The target is a bacterial GIY-YIG domain-containing protein: MEGKFFVYILQSESDGTYYVGYSGNPEKRLLIHNSSVDSWSSRKKPWRIIYKEEFTNRSDAIIREKEIKRQKSRKFIEKLILSIGDVV

The starting nanobody, numbered sequentially along its chain: QVQLVESGGGLVQPGGSLRLSCAASGFTFGNYLMTWVRQAPGKGPEWIAVIFGDVVKPRTDSTKGRFTISRDNAKNTLYLQMTSLKPEDTALYYCAKLNYLTWELDYRGPGTQVTVSS

The predicted pose of the binder on its target:
Amino acid sequence: MEGKFFVYILQSESDGTYYVGYSGNPEKRLLIHNSSVDSWSSRKKPWRIIYKEEFTNRSDAIIREKEIKRQKSRKFIEKLILSIGDVV
Amino acid sequence: QVQLVESGGGLVQPGGSLRLSCAASGFTFGNYLMTWVRQAPGKGPEWIAVIFGDVVKPRTDSTKGRFTISRDNAKNTLYLQMTSLKPEDTALYYCAKLNYLTWELDYRGPGTQVTVSS
Repeated sequence: MEGKFFVYILQSESDGTYYVGYSGNPEKRLLIHNSSVDSWSSRKKPWRIIYKEEFTNRSDAIIREKEIKRQKSRKFIEKLILSIGDVV
Repeated sequence: QVQLVESGGGLVQPGGSLRLSCAASGFTFGNYLMTWVRQAPGKGPEWIAVIFGDVVKPRTDSTKGRFTISRDNAKNTLYLQMTSLKPEDTALYYCAKLNYLTWELDYRGPGTQVTVSS
């Protein structure tokens, strides 16, 4: 079972909270987070995608998602975002 | 609506110091990629440094160690502390809000002129 998978990071525009997830379609997940009601994520909307990383299989995406979550560090995420600017 | 307004520029002698301020409104300032950029006549824009959250990344070697980007989220203000100023630092300095995915300027302020001359 292989296809395109993404690790993605959302940021709440209301309070700056980061959310890390994986999905085959991060843009669809974003729409769900921004349109839902009566959930933890709905109390922090709107959300925006600030990071995407593509993988060719689900296992690698899960490993990467867990690696990012394990840091438990806003500064780690902030350094990760700033490293993107080296490529663009 | 988004506003960025710079202040603190002016005429200063070589070796002097200035602190530039950028007052932001219309967005949750602390949540965004912010930068200082300078542009001298006849030159392209130079990115001095980028800040996101509590992390700073210097971008221009010639100002590294002399210029410090910082912010105060309670005051919704971005700062550029400039020291050991040189004539080649003469430029229009402006702050800007960056797009996370494209790293293009979403919005920039009108800028503040810094002139270093004896």

All structures and binding outcomes here are computed predictions, not laboratory measurements.

## Trial 1: L33W and D54T

Q: The binder's L33 rests on target I81, and its D54 backbone hydrogen-bonds to target E78. Do L33W and D54T improve predicted binding?

A: No, they make it far worse, so the start remains our reference, the best design so far. No reliable complex emerges. Tryptophan may be too bulky, though either change could be responsible.

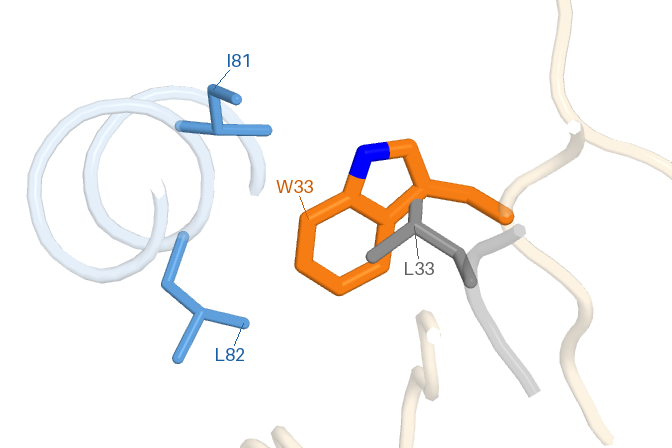
L33W near target I81 and L82, with the old side chain gray, the new one orange and target residues blue. Dashes in these pictures mark polar contacts in a single prediction; a bond that most other predictions lack is treated as absent in the text.

## Trial 2: N31W and V50M

Q: Binder N31, in CDR1, touches target Q11 and hydrogen-bonds with target E13 and R48, while V50, in CDR2, meets target L82. Do N31W and V50M weaken or strengthen the modelled association?

A: Neither. W31 lies against target D15 and G16, keeping its backbone bond to R48, and M50 still meets target L82. Binder Y32 loses its bond to target E13, so gains and losses may cancel.

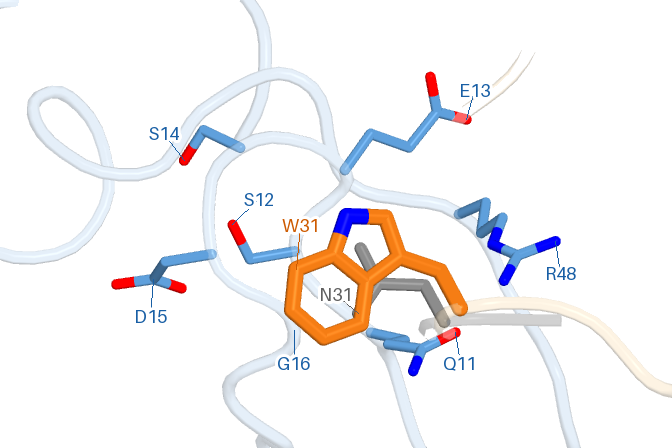
N31W beside target Q11, E13, D15, G16 and R48.

## Trial 3: N31L and V50F

Q: At those same positions, facing target Q11 and L82, do N31L and V50F leave the target more firmly bound?

A: Yes, more firmly in the prediction, and both carry forward. L31 lies against target Q11 and E13 and keeps the backbone bond to R48, while F50 only grazes target L82. Binder R59 and L101 gain contacts with target V88 and Y51, respectively. The interface may settle better overall, but neither change can claim the credit alone.

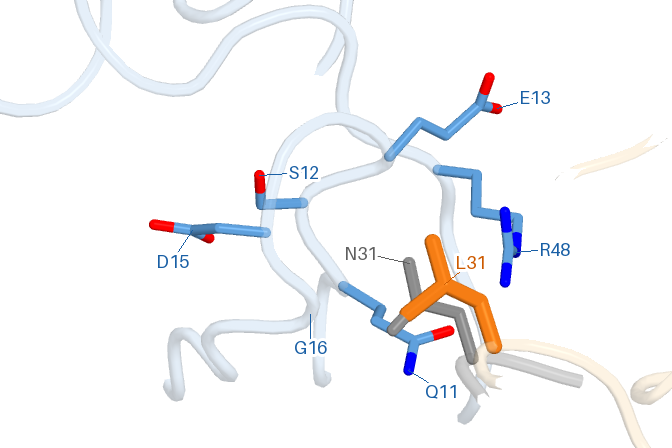
N31L beside target Q11, E13 and R48.

## Trial 4: F52K and L101Y

Q: Binder F52 nestles among target Y18, I50, E78, I81 and L82, and L101 lies along target strand residues I49 to Y51. Do F52K and L101Y improve predicted binding?

A: No, they make it much worse, and the binder's placement becomes uncertain. Burying lysine's charge in a largely hydrophobic patch is a plausible cause, though L101Y may contribute.

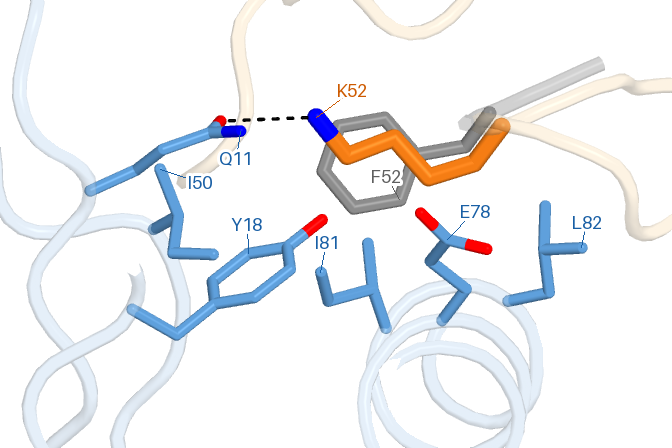
F52K among target Y18, I50, E78, I81 and L82.

## Trial 5: L33D and V55I

Q: Binder L33 now just brushes target L82, while V55 sits against target helix residues K75, E78, K79 and L82. Do L33D and V55I weaken or strengthen the computed association?

A: They weaken it greatly, leaving no dependable structure. Aspartate may be poorly tolerated in hydrophobic surroundings, or isoleucine may crowd the helix.

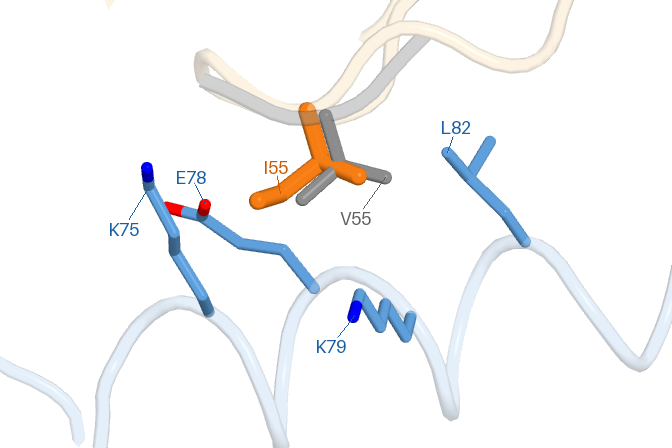
V55I, overlaid on the reference pose, with target K75, E78, K79 and L82.

## Trial 6: L31A and Y32W

Q: Binder L31 touches target Q11 and E13, and Y32 leans on and hydrogen-bonds to target R48. Do L31A and Y32W give a firmer predicted hold?

A: No, a looser one. A31 bonds to target Q11 and R48 through its backbone, while W32 touches R48 without a hydrogen bond. Losing leucine's packing or accommodating a larger ring could explain the decline.

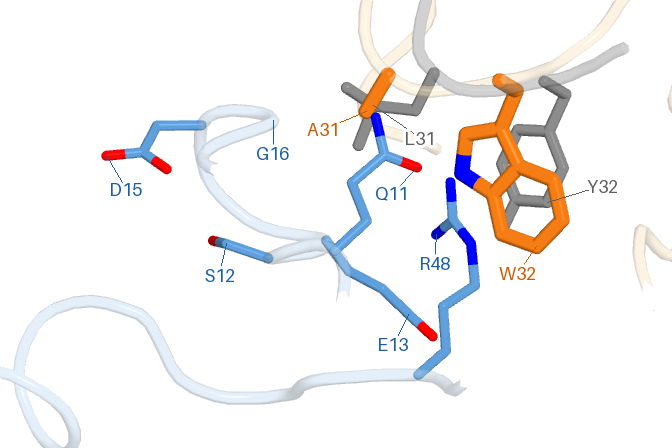
L31A and Y32W near target Q11, E13 and R48.

## Trial 7: L33S

Q: Binder L33 hardly reaches target L82. Does L33S alone improve predicted binding?

A: No, it makes it far worse, with no trustworthy arrangement of the pair. Such a faint contact cannot explain this. Leucine may instead support the binder's own loops in a way small, polar serine cannot.

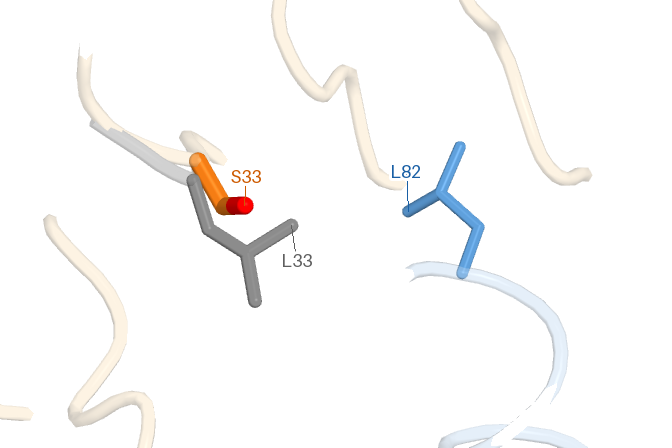
L33S, overlaid on the reference pose, near target L82.

## Trial 8: K57W

Q: Binder K57 forms a salt bridge with target D86, lies against target L82 and bonds to its backbone. Does K57W weaken or strengthen the modelled association?

A: It weakens it sharply, and the binder finds no clear position. Lysine's flexible, positively charged chain probably suits this acidic helix end better than a rigid, neutral ring.

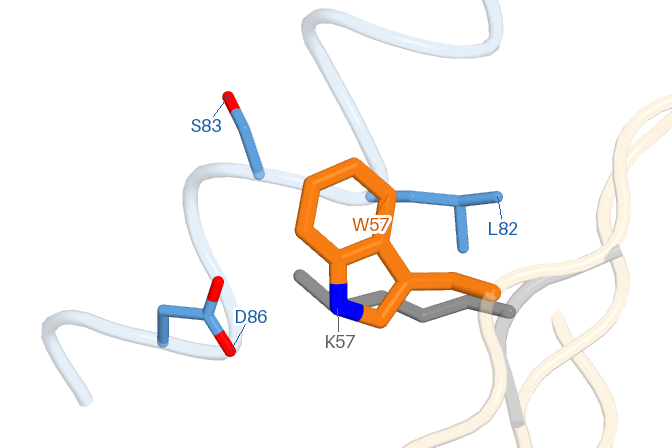
K57W beside target L82, S83 and D86.

## Trial 9: G53E

Q: Binder G53 makes only glancing contact with target E78. Does G53E leave the target more firmly bound?

A: No, the predicted hold is far weaker, and the contacts are too uncertain to read. Glutamate may both crowd this spot and repel target E78.

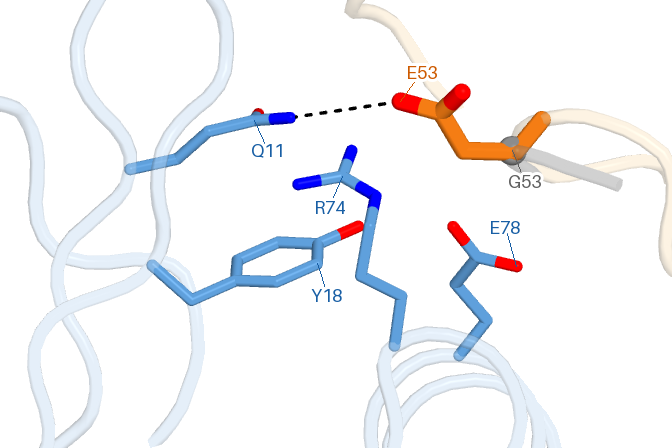
G53E near target Q11, Y18, R74 and E78.

## Trial 10: G53N

Q: Does G53N, a neutral replacement for that same glycine beside target E78, improve predicted binding?

A: No, it makes it worse, though less so than glutamate. N53 touches and hydrogen-bonds to target E78, but binder D54 loses its backbone bond there, and F52 leaves target I50. Both results suggest that a side chain here disturbs the loop's fit.

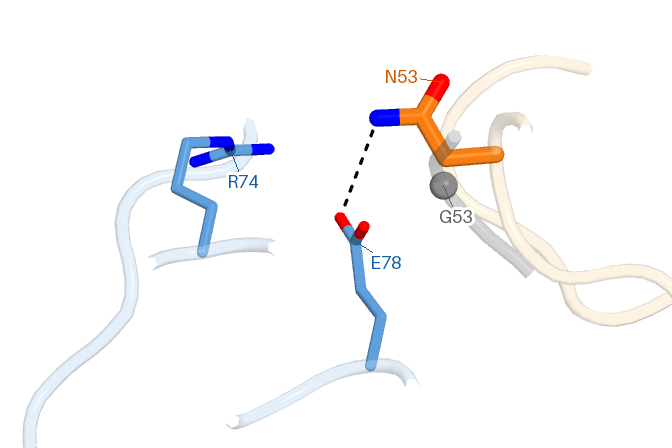
G53N beside target R74 and E78.

## Trial 11: L33G

Q: L33G removes the binder side chain that skims target L82. Does it weaken or strengthen the computed association?

A: It weakens it. G33 has no lasting target contact, and binder Y32, R59 and Y100 each lose a hydrogen bond. That fits a supporting role for leucine, although the contacts don't explain why serine fares worse than glycine.

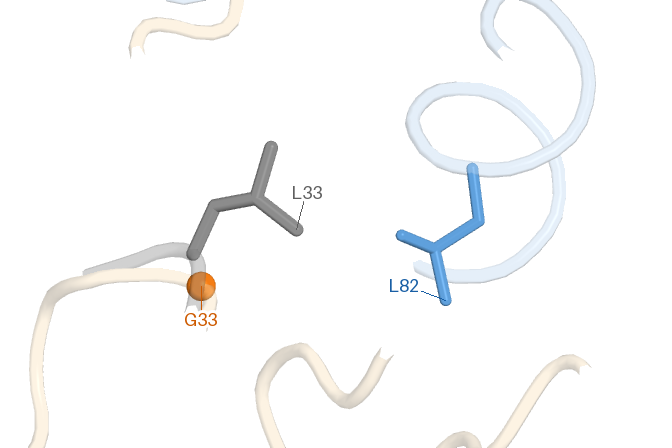
L33G near target L82.

## Trial 12: Y32I and L33M

Q: Binder Y32 lies against and bonds to target R48, while L33 grazes target L82. Do Y32I and L33M hold the target more firmly?

A: No, less firmly in the prediction. M33 settles against target L82, but I32 scarcely reaches target R48. The lost R48 contact may matter, as may replacing leucine.

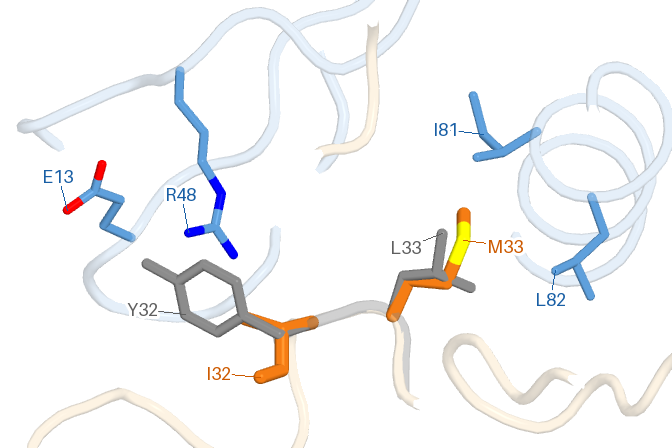
Y32I and L33M with target E13, R48, I81 and L82.

## Trial 13: R59L and L101Q

Q: Binder R59 hydrogen-bonds to the target backbone at G85 and V88, and L101 covers target I49, I50 and Y51. Do R59L and L101Q improve predicted binding?

A: No, they make it worse. L59 loses steady contact, and Q101 trades hydrophobic packing for a bond to the backbone of target I49. Either loss could account for the result.

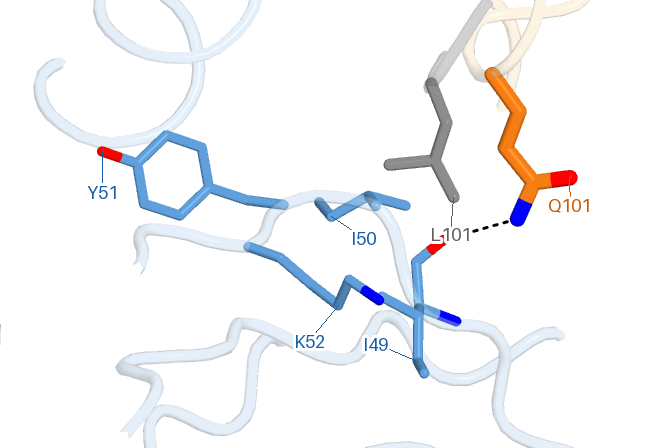
L101Q along target I49, I50, Y51 and K52.

## Trial 14: Y100F

Q: Binder Y100, in CDR3, hydrogen-bonds to target Q11 and R48 and rests against R48 and I50. Does Y100F weaken or strengthen the modelled association?

A: It strengthens it, and the change joins the reference. Without its hydroxyl, the ring gives up those bonds and sits against target I50 and I81, while the binder's L31 backbone bonds to target Q11. The hydrophobic fit appears to outweigh the lost polar contacts.

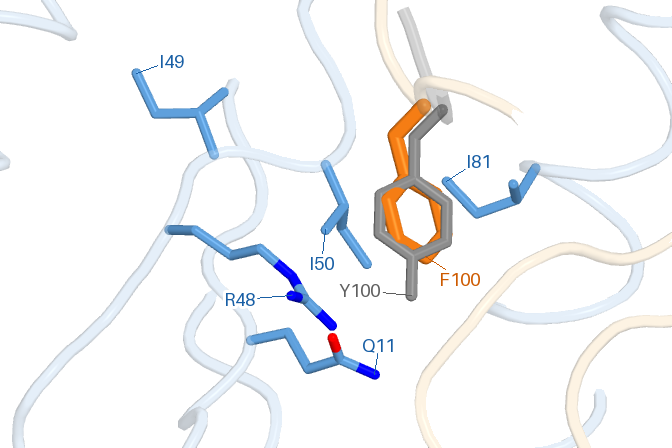
Y100F among target Q11, R48, I50 and I81.

## Trial 15: F29L

Q: Binder F29 has no persistent contact with the target. Does F29L give a firmer predicted hold?

A: Yes, and it carries forward. L29 also stays off the target, and binder L31 stops touching target E13, so the contacts don't explain the gain. An effect on CDR1's internal packing is one possibility.

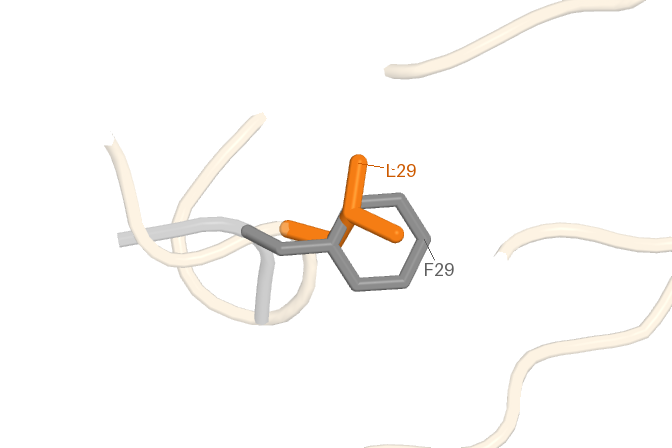
F29L, with no target residue near enough to draw.

## Trial 16: F50V

Q: Binder F50 only brushes target L82. Does F50V, restoring the starting residue, improve predicted binding?

A: No, it's roughly neutral, so F50 stays. V50 meets target L82, and binder L33 regains target I81. This tolerance hints that N31L matters more in trial 3, though the surrounding sequence now differs.

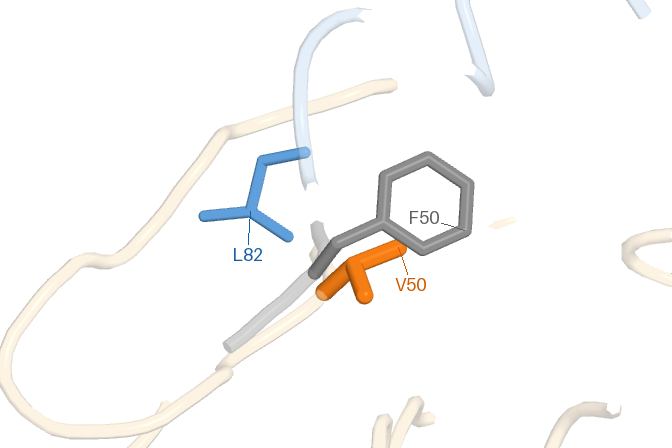
F50V beside target L82.

## Trial 17: Y32K and V56L

Q: Binder Y32 leans on and bonds to target R48, while V56 skims target L82. Do Y32K and V56L weaken or strengthen the computed association?

A: Neither, and the reference stands. K32 lies against target R48 despite their like charges, and L56 remains peripheral. New contacts, from binder D54 to target K75 and binder F100 to target R48, may offset any repulsion.

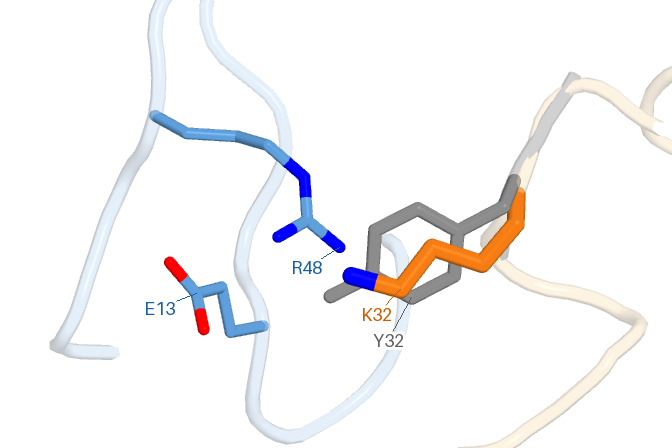
Y32K near target E13 and R48.

## What this target wants

The best design carries F29L, N31L, V50F and Y100F, and is predicted to bind far better than the start, with a well-defined interface: QVQLVESGGGLVQPGGSLRLSCAASGFTLGLYLMTWVRQAPGKGPEWIAFIFGDVVKPRTDSTKGRFTISRDNAKNTLYLQMTSLKPEDTALYYCAKLNFLTWELDYRGPGTQVTVSS

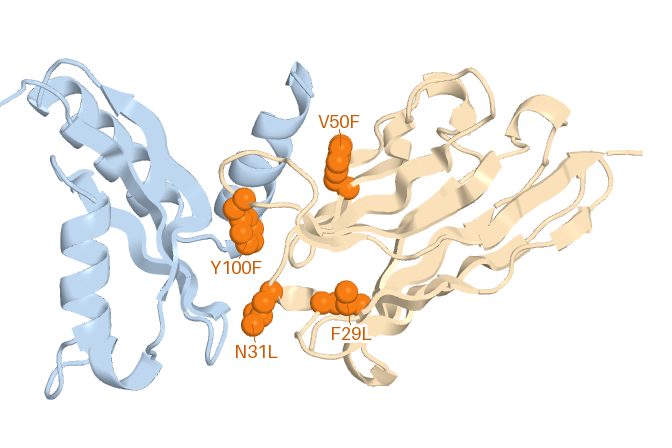
The final complex, with the target pale blue, the binder pale orange and side chains that differ from the start as orange spheres.

The predictions favor a hydrophobic center spanning the target's strands and helix. Binder F52 and F100 put nonpolar rings against target I50 and I81. Binder V55 and W103 cover the helix around target L82, while L101 follows the strand.

Polar contacts frame that center. The binder's positive K57 pairs with target D86, R59 bonds to the backbone of target V88, and D54 offers its backbone to target E78. Binder L31 and Y32 hold target R48.

Residues with little direct contact count too: the predictions prefer leucine at binder positions 29 and 33 and glycine at 53, while position 50 accepts several hydrophobic side chains. They disfavor shrinking L33, adding a side chain at 53, especially an acidic one, and swapping K57 for a bulky aromatic. A charge at 52 also looks risky, though that evidence comes from a paired change.